The target is an Rrf2 family transcriptional regulator from Gammaproteobacteria, possibly a single domain of it.

Target sequence: MQIAKSTDYALRVLIYAFSKQRELVTQQEIADFFDISREHLRKIVHELAKGGFLVTRRGKNGGIALARHASEINVAEVVMLFETKAALIDCDGMACVLSSNCRLRSVFNEADRSFMQTLAKYSLADIVNDSTQRLIFA

Starting minibinder sequence: GIEDFIKKMEALYDKVAKNAESLSESEFKEIAREFAFYFKALVNSDDASEEDADKVFDMRQELFQIMDDFIKRQAEEKKQ

In silico complex, binder last:
Amino acid sequence: MQIAKSTDYALRVLIYAFSKQRELVTQQEIADFFDISREHLRKIVHELAKGGFLVTRRGKNGGIALARHASEINVAEVVMLFETKAALIDCDGMACVLSSNCRLRSVFNEADRSFMQTLAKYSLADIVNDSTQRLIFA
Amino acid sequence: GIEDFIKKMEALYDKVAKNAESLSESEFKEIAREFAFYFKALVNSDDASEEDADKVFDMRQELFQIMDDFIKRQAEEKKQ
């Protein structure tokens, strides 16, 4: 099981912005650091700002910054923003004879809730350590 | 309005700046959440001047530094 590429990049953007939080960072420097296309990064930054995780500032001294302290950015909230499909099993998108009372759907919904409950235990500050910060500044 | 948001943010910043060594973890978290609410509202406002934006970004930077220092002190205290 693998998270979406956009979810992965969103977490990396937040890690970078936290590691360099004393300054505004540019989308170009993030794109260069992670080798992400500018077009894809622009979409991710837009969604993160809309979700309240980033702020952007235009102009000469513009850039990207965290909207909240890293200890107040919940990992599950970020993942939920980018993982838009509600179910691991798509019974409603198929001609499923069991769709109205499907135990298969129910079991996978339980697994999805457990996955998100685990992620909800962690903030951005919990997942970034001194080693991570040194790699970004190196 | 914008002026009201800035005044509230200034009060929250002053509380943290003046009391950084005496505030509890729960007090820090509450102040941080309140500050972030007004910060997001102001930055998303079309009515905020460039001067107002500069001011709130500076306050944010200082607040986040104080919070980082607090977290580091708590980690060191746990090792002792």
């Amino acid at each position: 099981m693998q998270i979406a590429k956009s979810t992965d990049y969103a977490l990396r953007v937040l890690i970078y912005a936290f590691s360099k939080q004393r300054e505004l960072v540019t989308q170009q420097e993030i794109a260069d650091f992670f080798d992400i296309s500018r077009e894809h990064l622009r979409k991710i930054v837009h969604e993160l700002a809309k979700g309240g995780f980033l702020v952007t500032r235009r102009g000469k001294n513009g850039g990207i910054a965290l909207a909240r302290h890293a200890s107040e950015i919940n990992v599950a909230e970020v993942v939920m923003l980018f993982e838009t499909k509600a179910a691991l099993i798509d019974c409603d998108g198929m001609a499923c004879v069991l769709s109205s009372n499907c135990r298969l759907r129910s079991v996978f919904n339980e697994a999805d809730r457990s996955f998100m409950q685990t992620l909800a235990k962690y903030s951005l500050a919990d997942i970034v350590n001194d080693s991570t910060q040194r790699l970004i500044f190196a | 309005g914008i002026e009201d948001f800035i005044k509230k943010m200034e009060a929250l910043y002053d509380k943290v700046a003046k009391n950084a060594e005496s505030l509890s973890e729960s007090e820090f978290k509450e102040i941080a959440r309140e500050f972030a609410f007004y910060f997001k509202a102001l930055v998303n406002s079309d009515d905020a001047s460039e001067e107002d934006a500069d001011k709130v970004f500076d306050m944010r930077q200082e607040l986040f530094q104080i919070m980082d220092d607090f977290i580091k002190r708590q980690a060191e205290e746990k090792k002792q």

All structures and binding outcomes here were computed rather than measured, and experiments might show something different.

## Design 1: A36G

A36G, in helix 2 of the binder, gave a poorer predicted binder than the starting sequence, which remained the template for further substitutions. A36 had rested against target R68, and with glycine the complex could not be modelled reliably. Removing the methyl group may have cost both that contact and some helix stability.

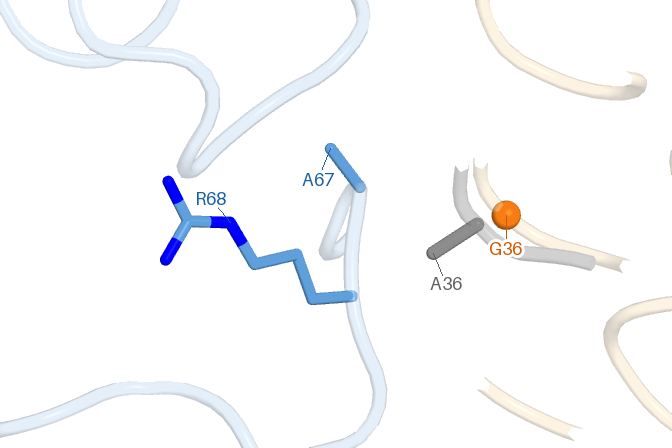
A36G is shown near target A67 and R68, with the old side chain gray, the new one orange and target residues blue. The close-ups each come from a single predicted structure, whose polar contacts are dashed; only those that persist from model to model count as bonds in the text.

## Design 2: F39Y and F57S

Combining F39Y in helix 2 with F57S in helix 3 brought a predicted loss. F39 had touched target V55 and A67, while F57 had covered target L24, V55 and R57. No dependable binding arrangement emerged. Both substitutions brought hydroxyl groups to a largely nonpolar patch, and serine also removed bulk, so either could have been responsible.

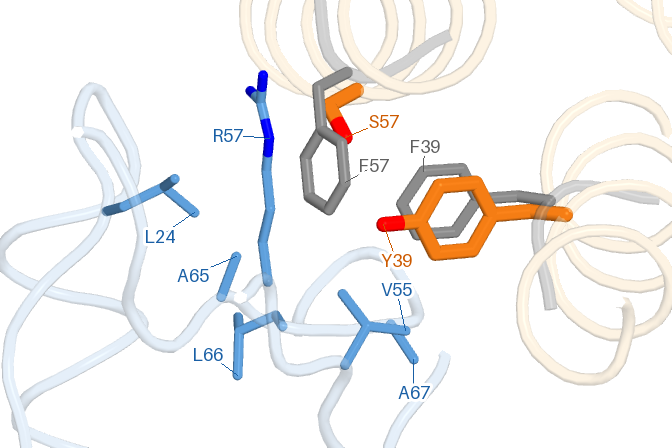
F39Y and F57S are overlaid on the template's pose near target L24, V55, R57 and A67.

## Design 3: Q61V

With Q61V in helix 3, the design was predicted to bind better and became the template. Glutamine had hydrogen-bonded to the backbone of target Q21 and lain against target R22. Valine kept only the R22 contact. A compact nonpolar group beside the arginine's hydrocarbon stem apparently outweighed the lost hydrogen bond.

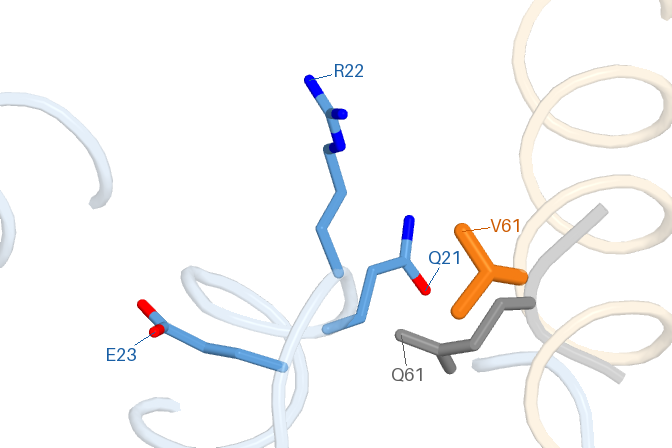
Q61V is shown with target Q21, R22 and E23.

## Design 4: R33E, F39Y and K40F

The helix 2 substitutions R33E, F39Y and K40F together made a poorer predicted binder, with no clear placement on the target. R33 had formed a salt bridge with target E72, which glutamate would be expected to repel. F39 had contacted target V55 and A67, and K40 had grazed target G52 and V55. Charge reversal and crowding were both plausible causes, and none of these substitutions was kept.

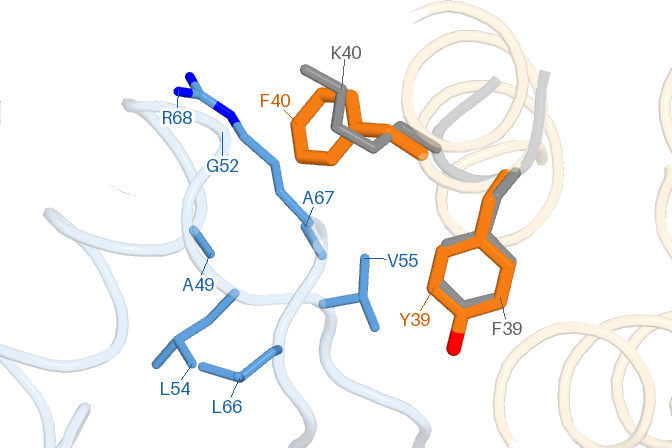
K40F and F39Y are shown near target G52, V55 and A67.

## Design 5: K40I

K40I, in helix 2, produced a predicted gain and was carried forward. Where lysine had only brushed target G52 and V55, isoleucine settled against target G52 and A67. These small residues offer no side-chain partner for a charge, so a branched hydrocarbon probably suited them better.

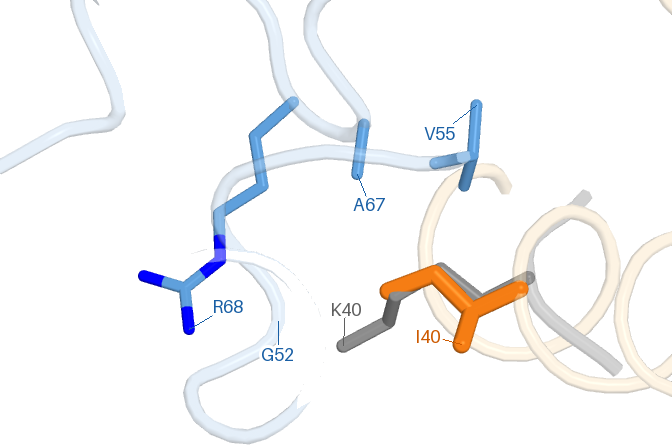
K40I is shown with target G52, V55, A67 and R68.

## Design 6: D68S

D68S, in helix 3, was predicted to bind far worse. The aspartate had hydrogen-bonded to target Q21 and H69, and the serine design could not be positioned with confidence. Serine can form hydrogen bonds too, but it likely lacked the reach or charge to replace the carboxylate.

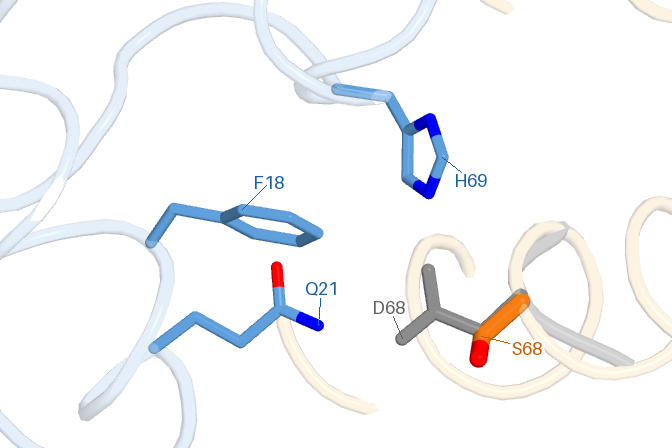
D68S is overlaid on the template's pose near target F18, Q21 and H69.

## Design 7: Q65D

Substituting Q65D in helix 3 caused a large predicted loss. Q65 had hydrogen-bonded to target R22, and the aspartate design yielded no trustworthy complex. An acid beside an arginine would ordinarily seem favorable, so the contacts did not explain the result on this template.

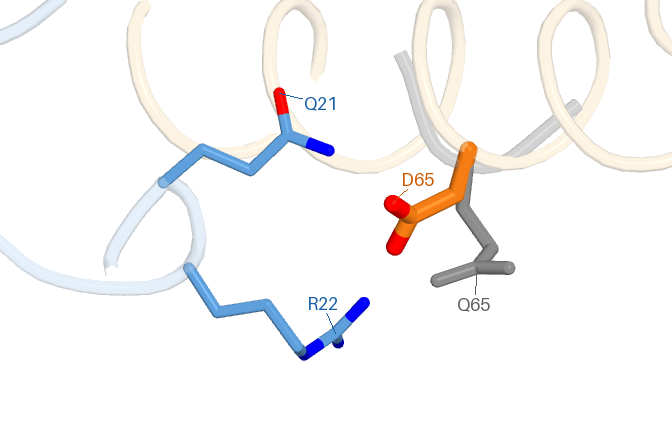
Q65D is overlaid on the template's pose beside target Q21 and R22.

## Design 8: F64T

F64T, in helix 3, made a much poorer predicted binder. The phenylalanine ring had lain against target Q21, R68 and H69, and without it the binder's position became uncertain. Small, polar threonine presumably could not cover the same surface.

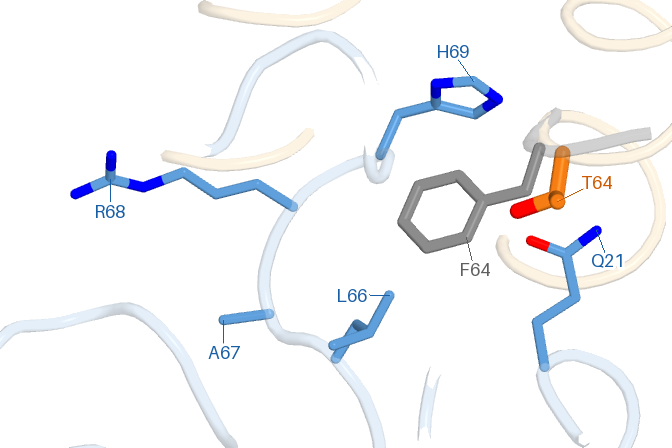
F64T is shown near target Q21, R68 and H69.

## Design 9: F57L

F57L, in helix 3, left predicted binding about the same, and the template was unchanged. Leucine preserved the contacts with target L24 and R57 but lost the one with target V55. The position thus appeared to accept a smaller hydrophobic group in place of the ring.

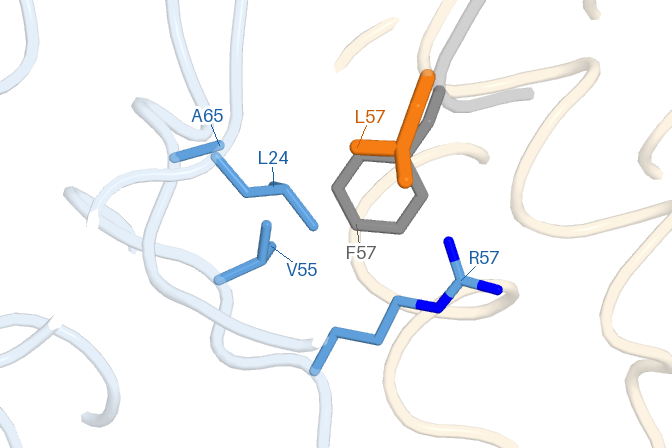
F57L is shown with target L24, V55, R57 and A65.

## Design 10: F39L and F57L

Pairing F39L in helix 2 with F57L in helix 3 gave a better predicted binder, which became the template. L39 kept the contacts with target V55 and A67, while L57 touched only target L24. Binder F64 lost contact with target Q21, but binder N44 now met target V55 and hydrogen-bonded to the backbone of target L54 and T56.

Since F57L alone had been neutral, the gain pointed to F39L, at least in this pairing. The smaller side chains may have let helix 2 approach the target's strand more closely.

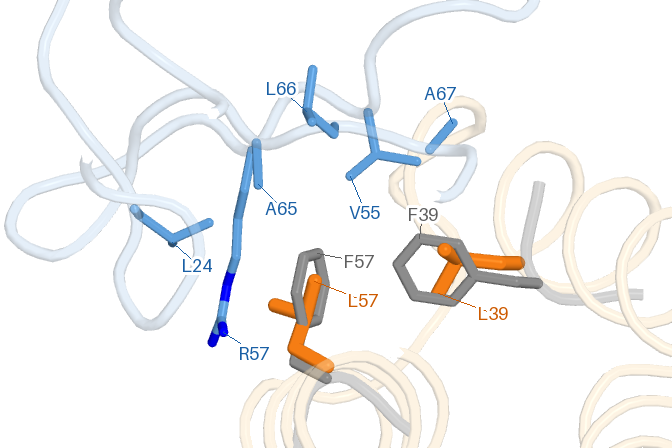
F39L and F57L are shown with target L24, V55, R57 and A67.

## Design 11: N44Y

The helix 2 substitution N44Y led to a large predicted loss. Tyrosine touched target A49, giving up asparagine's contact with target V55 and its hydrogen bonds to the backbone of target L54 and T56. Binder V43 also lost target V55, and binder L57 lost target L24. A small amide can donate and accept hydrogen bonds along a strand edge, whereas the bulky ring seemed to displace its neighbors.

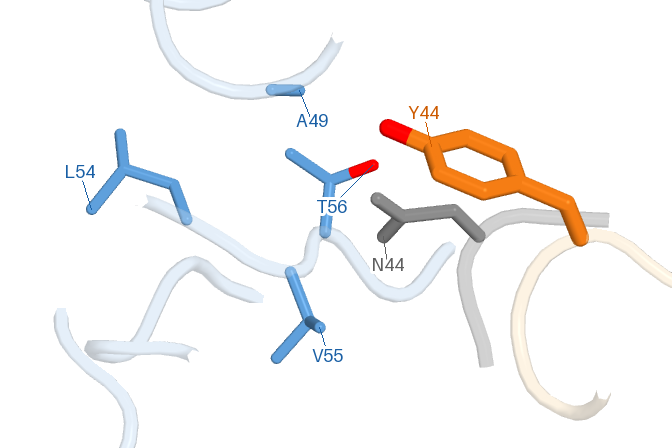
N44Y is shown with target A49, L54, V55 and T56.

## Design 12: D14R, A36S and Q65D

D14R, A36S and Q65D, in helices 1, 2 and 3 respectively, together had little effect on predicted binding and were not adopted. Position 14 had no lasting target contact with either residue. A36 had skimmed target A67 and R68, while serine hydrogen-bonded to the A67 backbone. D65 turned a faint contact with target R22 into a salt bridge.

Q65D had been very costly in design 7, so its effect evidently depended on context. Either the newer template or the accompanying substitutions could have made the difference.

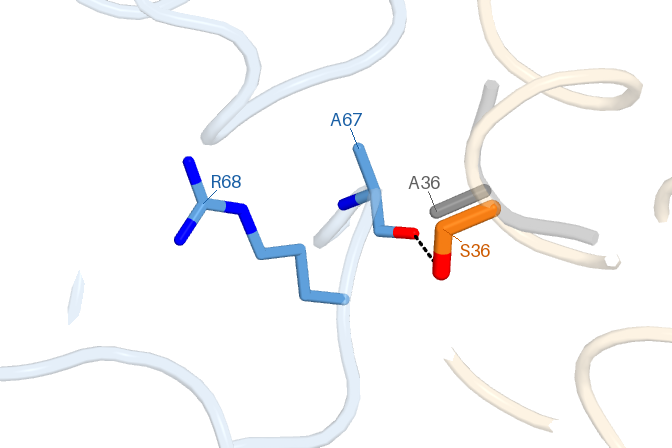
A36S is shown beside target A67 and R68.

## Design 13: R60L

With R60L in helix 3, the design was predicted to bind much worse. Arginine had hydrogen-bonded to the backbone of target Q21 and L66, and the leucine design found no reliable fit. Leucine has neither the length nor the hydrogen-bond donors to bridge those loop and strand positions, which probably explained the loss.

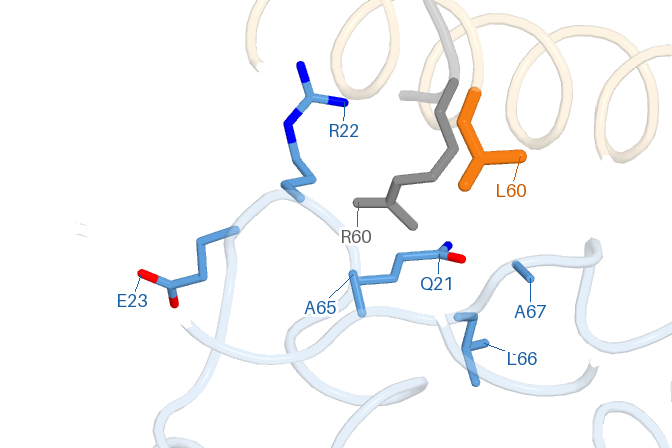
R60L is overlaid on the template's pose near target Q21, R22, A65 and L66.

## Design 14: F64T

F64T, in helix 3 of the updated template, again gave a far poorer predicted binder. By now the ring contacted just target R68 and H69, yet replacing it still left the complex poorly defined. This suggested that packing against that loop mattered even without the Q21 contact.

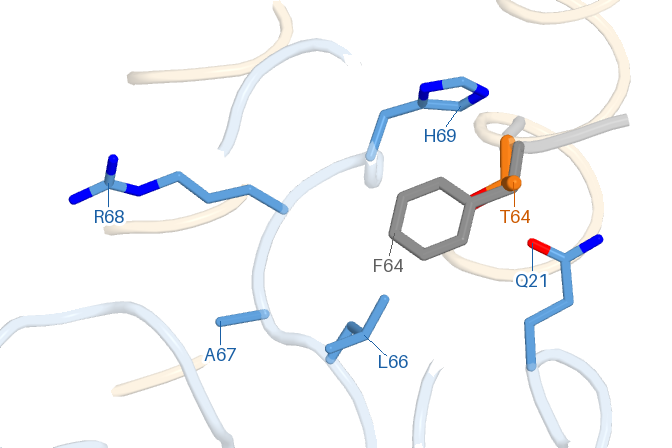
F64T is shown near target A67, R68 and H69.

## Design 15: D54Q

D54Q, in helix 3, was predicted to bind about as well as the template and was not kept. The salt bridge with target R57 disappeared, and glutamine found no stable partner, while binder V43 gained contact with that arginine. The salt bridge may have contributed little, or the new packing may have offset its loss.

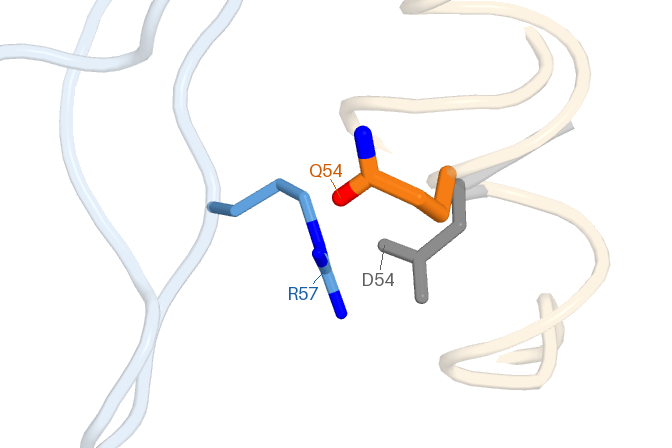
D54Q is shown beside target R57.

## Design 16: K29R, M59L and I71L

K29R in helix 2, with M59L and I71L in helix 3, produced a predicted gain and became the template. K29 had simply leaned on target E72. Arginine kept that contact and added a salt bridge to it, plus a hydrogen bond to target S71. Binder R33 also regained its packing and salt bridge with E72, while binder D46 lost a salt bridge with target R58.

Position 59 stayed clear of the target, and position 71 still only grazed target H69 and S71. The contacts made K29R the likeliest contributor, but it was never tested alone.

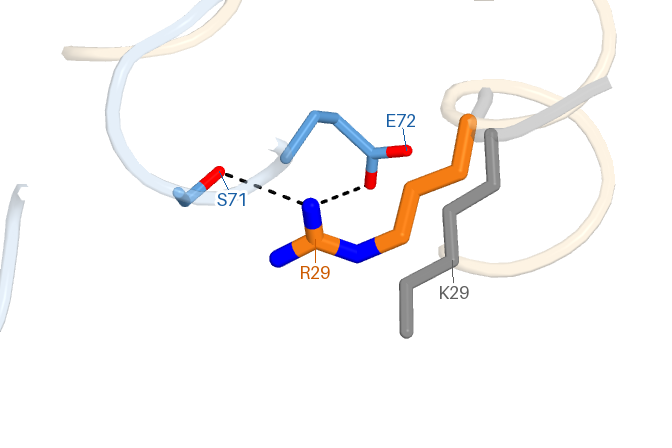
K29R is shown with target S71 and E72.

## Design 17: R33T and A36F

Together, R33T and A36F in helix 2 brought a large predicted loss, and no convincing complex was obtained. Threonine removed the charge that had paired with target E72. Phenylalanine put a large ring where alanine had lightly touched target A67 and R68. Lost attraction, crowding or both could have been responsible.

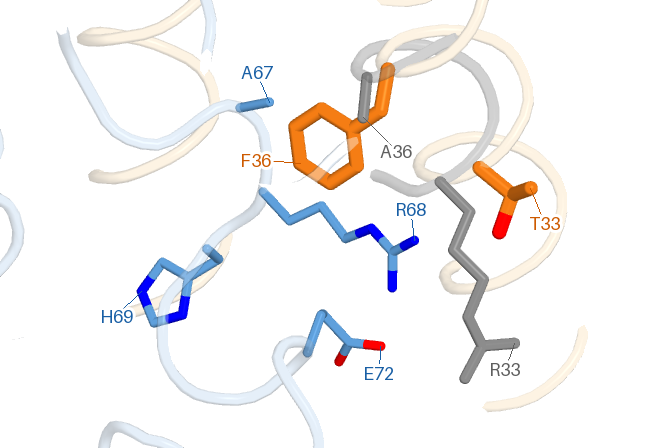
R33T and A36F are shown near target A67, R68, H69 and E72.

## The resulting binder

Design 16 was the best overall, with a confidently modelled interface and far better predicted binding than the start. It carried K29R, F39L, K40I, F57L, M59L, Q61V and I71L.

Final sequence: GIEDFIKKMEALYDKVAKNAESLSESEFREIAREFAFYLIALVNSDDASEEDADKVLDLRVELFQIMDDFLKRQAEEKKQ

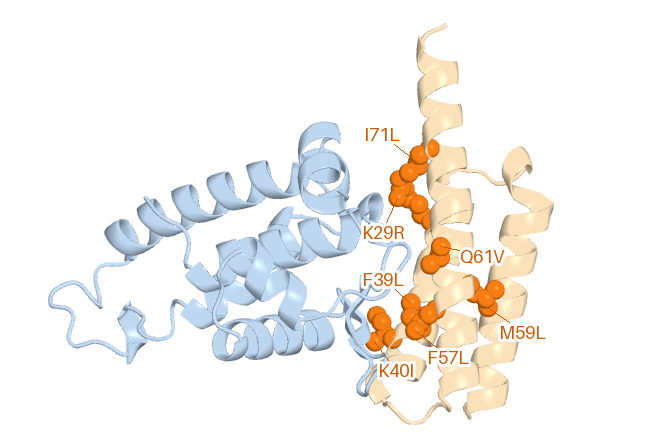
The final complex is shown with the target pale blue, the binder pale orange and side chains that differ from the start as orange spheres.

The predictions favored moderately sized hydrophobic side chains across target L24, G52, V55 and A67, supplied by binder L39, I40, V43 and L57. They also favored binder V61 against target R22, and the large ring of binder F64 against target R68 and H69.

The key polar positions on the binder were N44, whose amide met the backbone of target L54 and T56; R60, which reached the backbone of target Q21 and L66; and D68, which hydrogen-bonded to target H69. Arginines at binder positions 29 and 33 complemented target E72, although neither was tested in isolation. The acid at binder position 54 appeared dispensable.

The predictions argued against glycine at binder position 36, a bulky ring at 44, leucine at 60, and small polar residues at 64 or 68. Aspartate at 65 depended on context. Tyrosine at 39, phenylalanine at 36 or 40, serine at 57 and loss of the positive charge at 33 all merited caution, though each appeared only in combinations predicted to bind worse.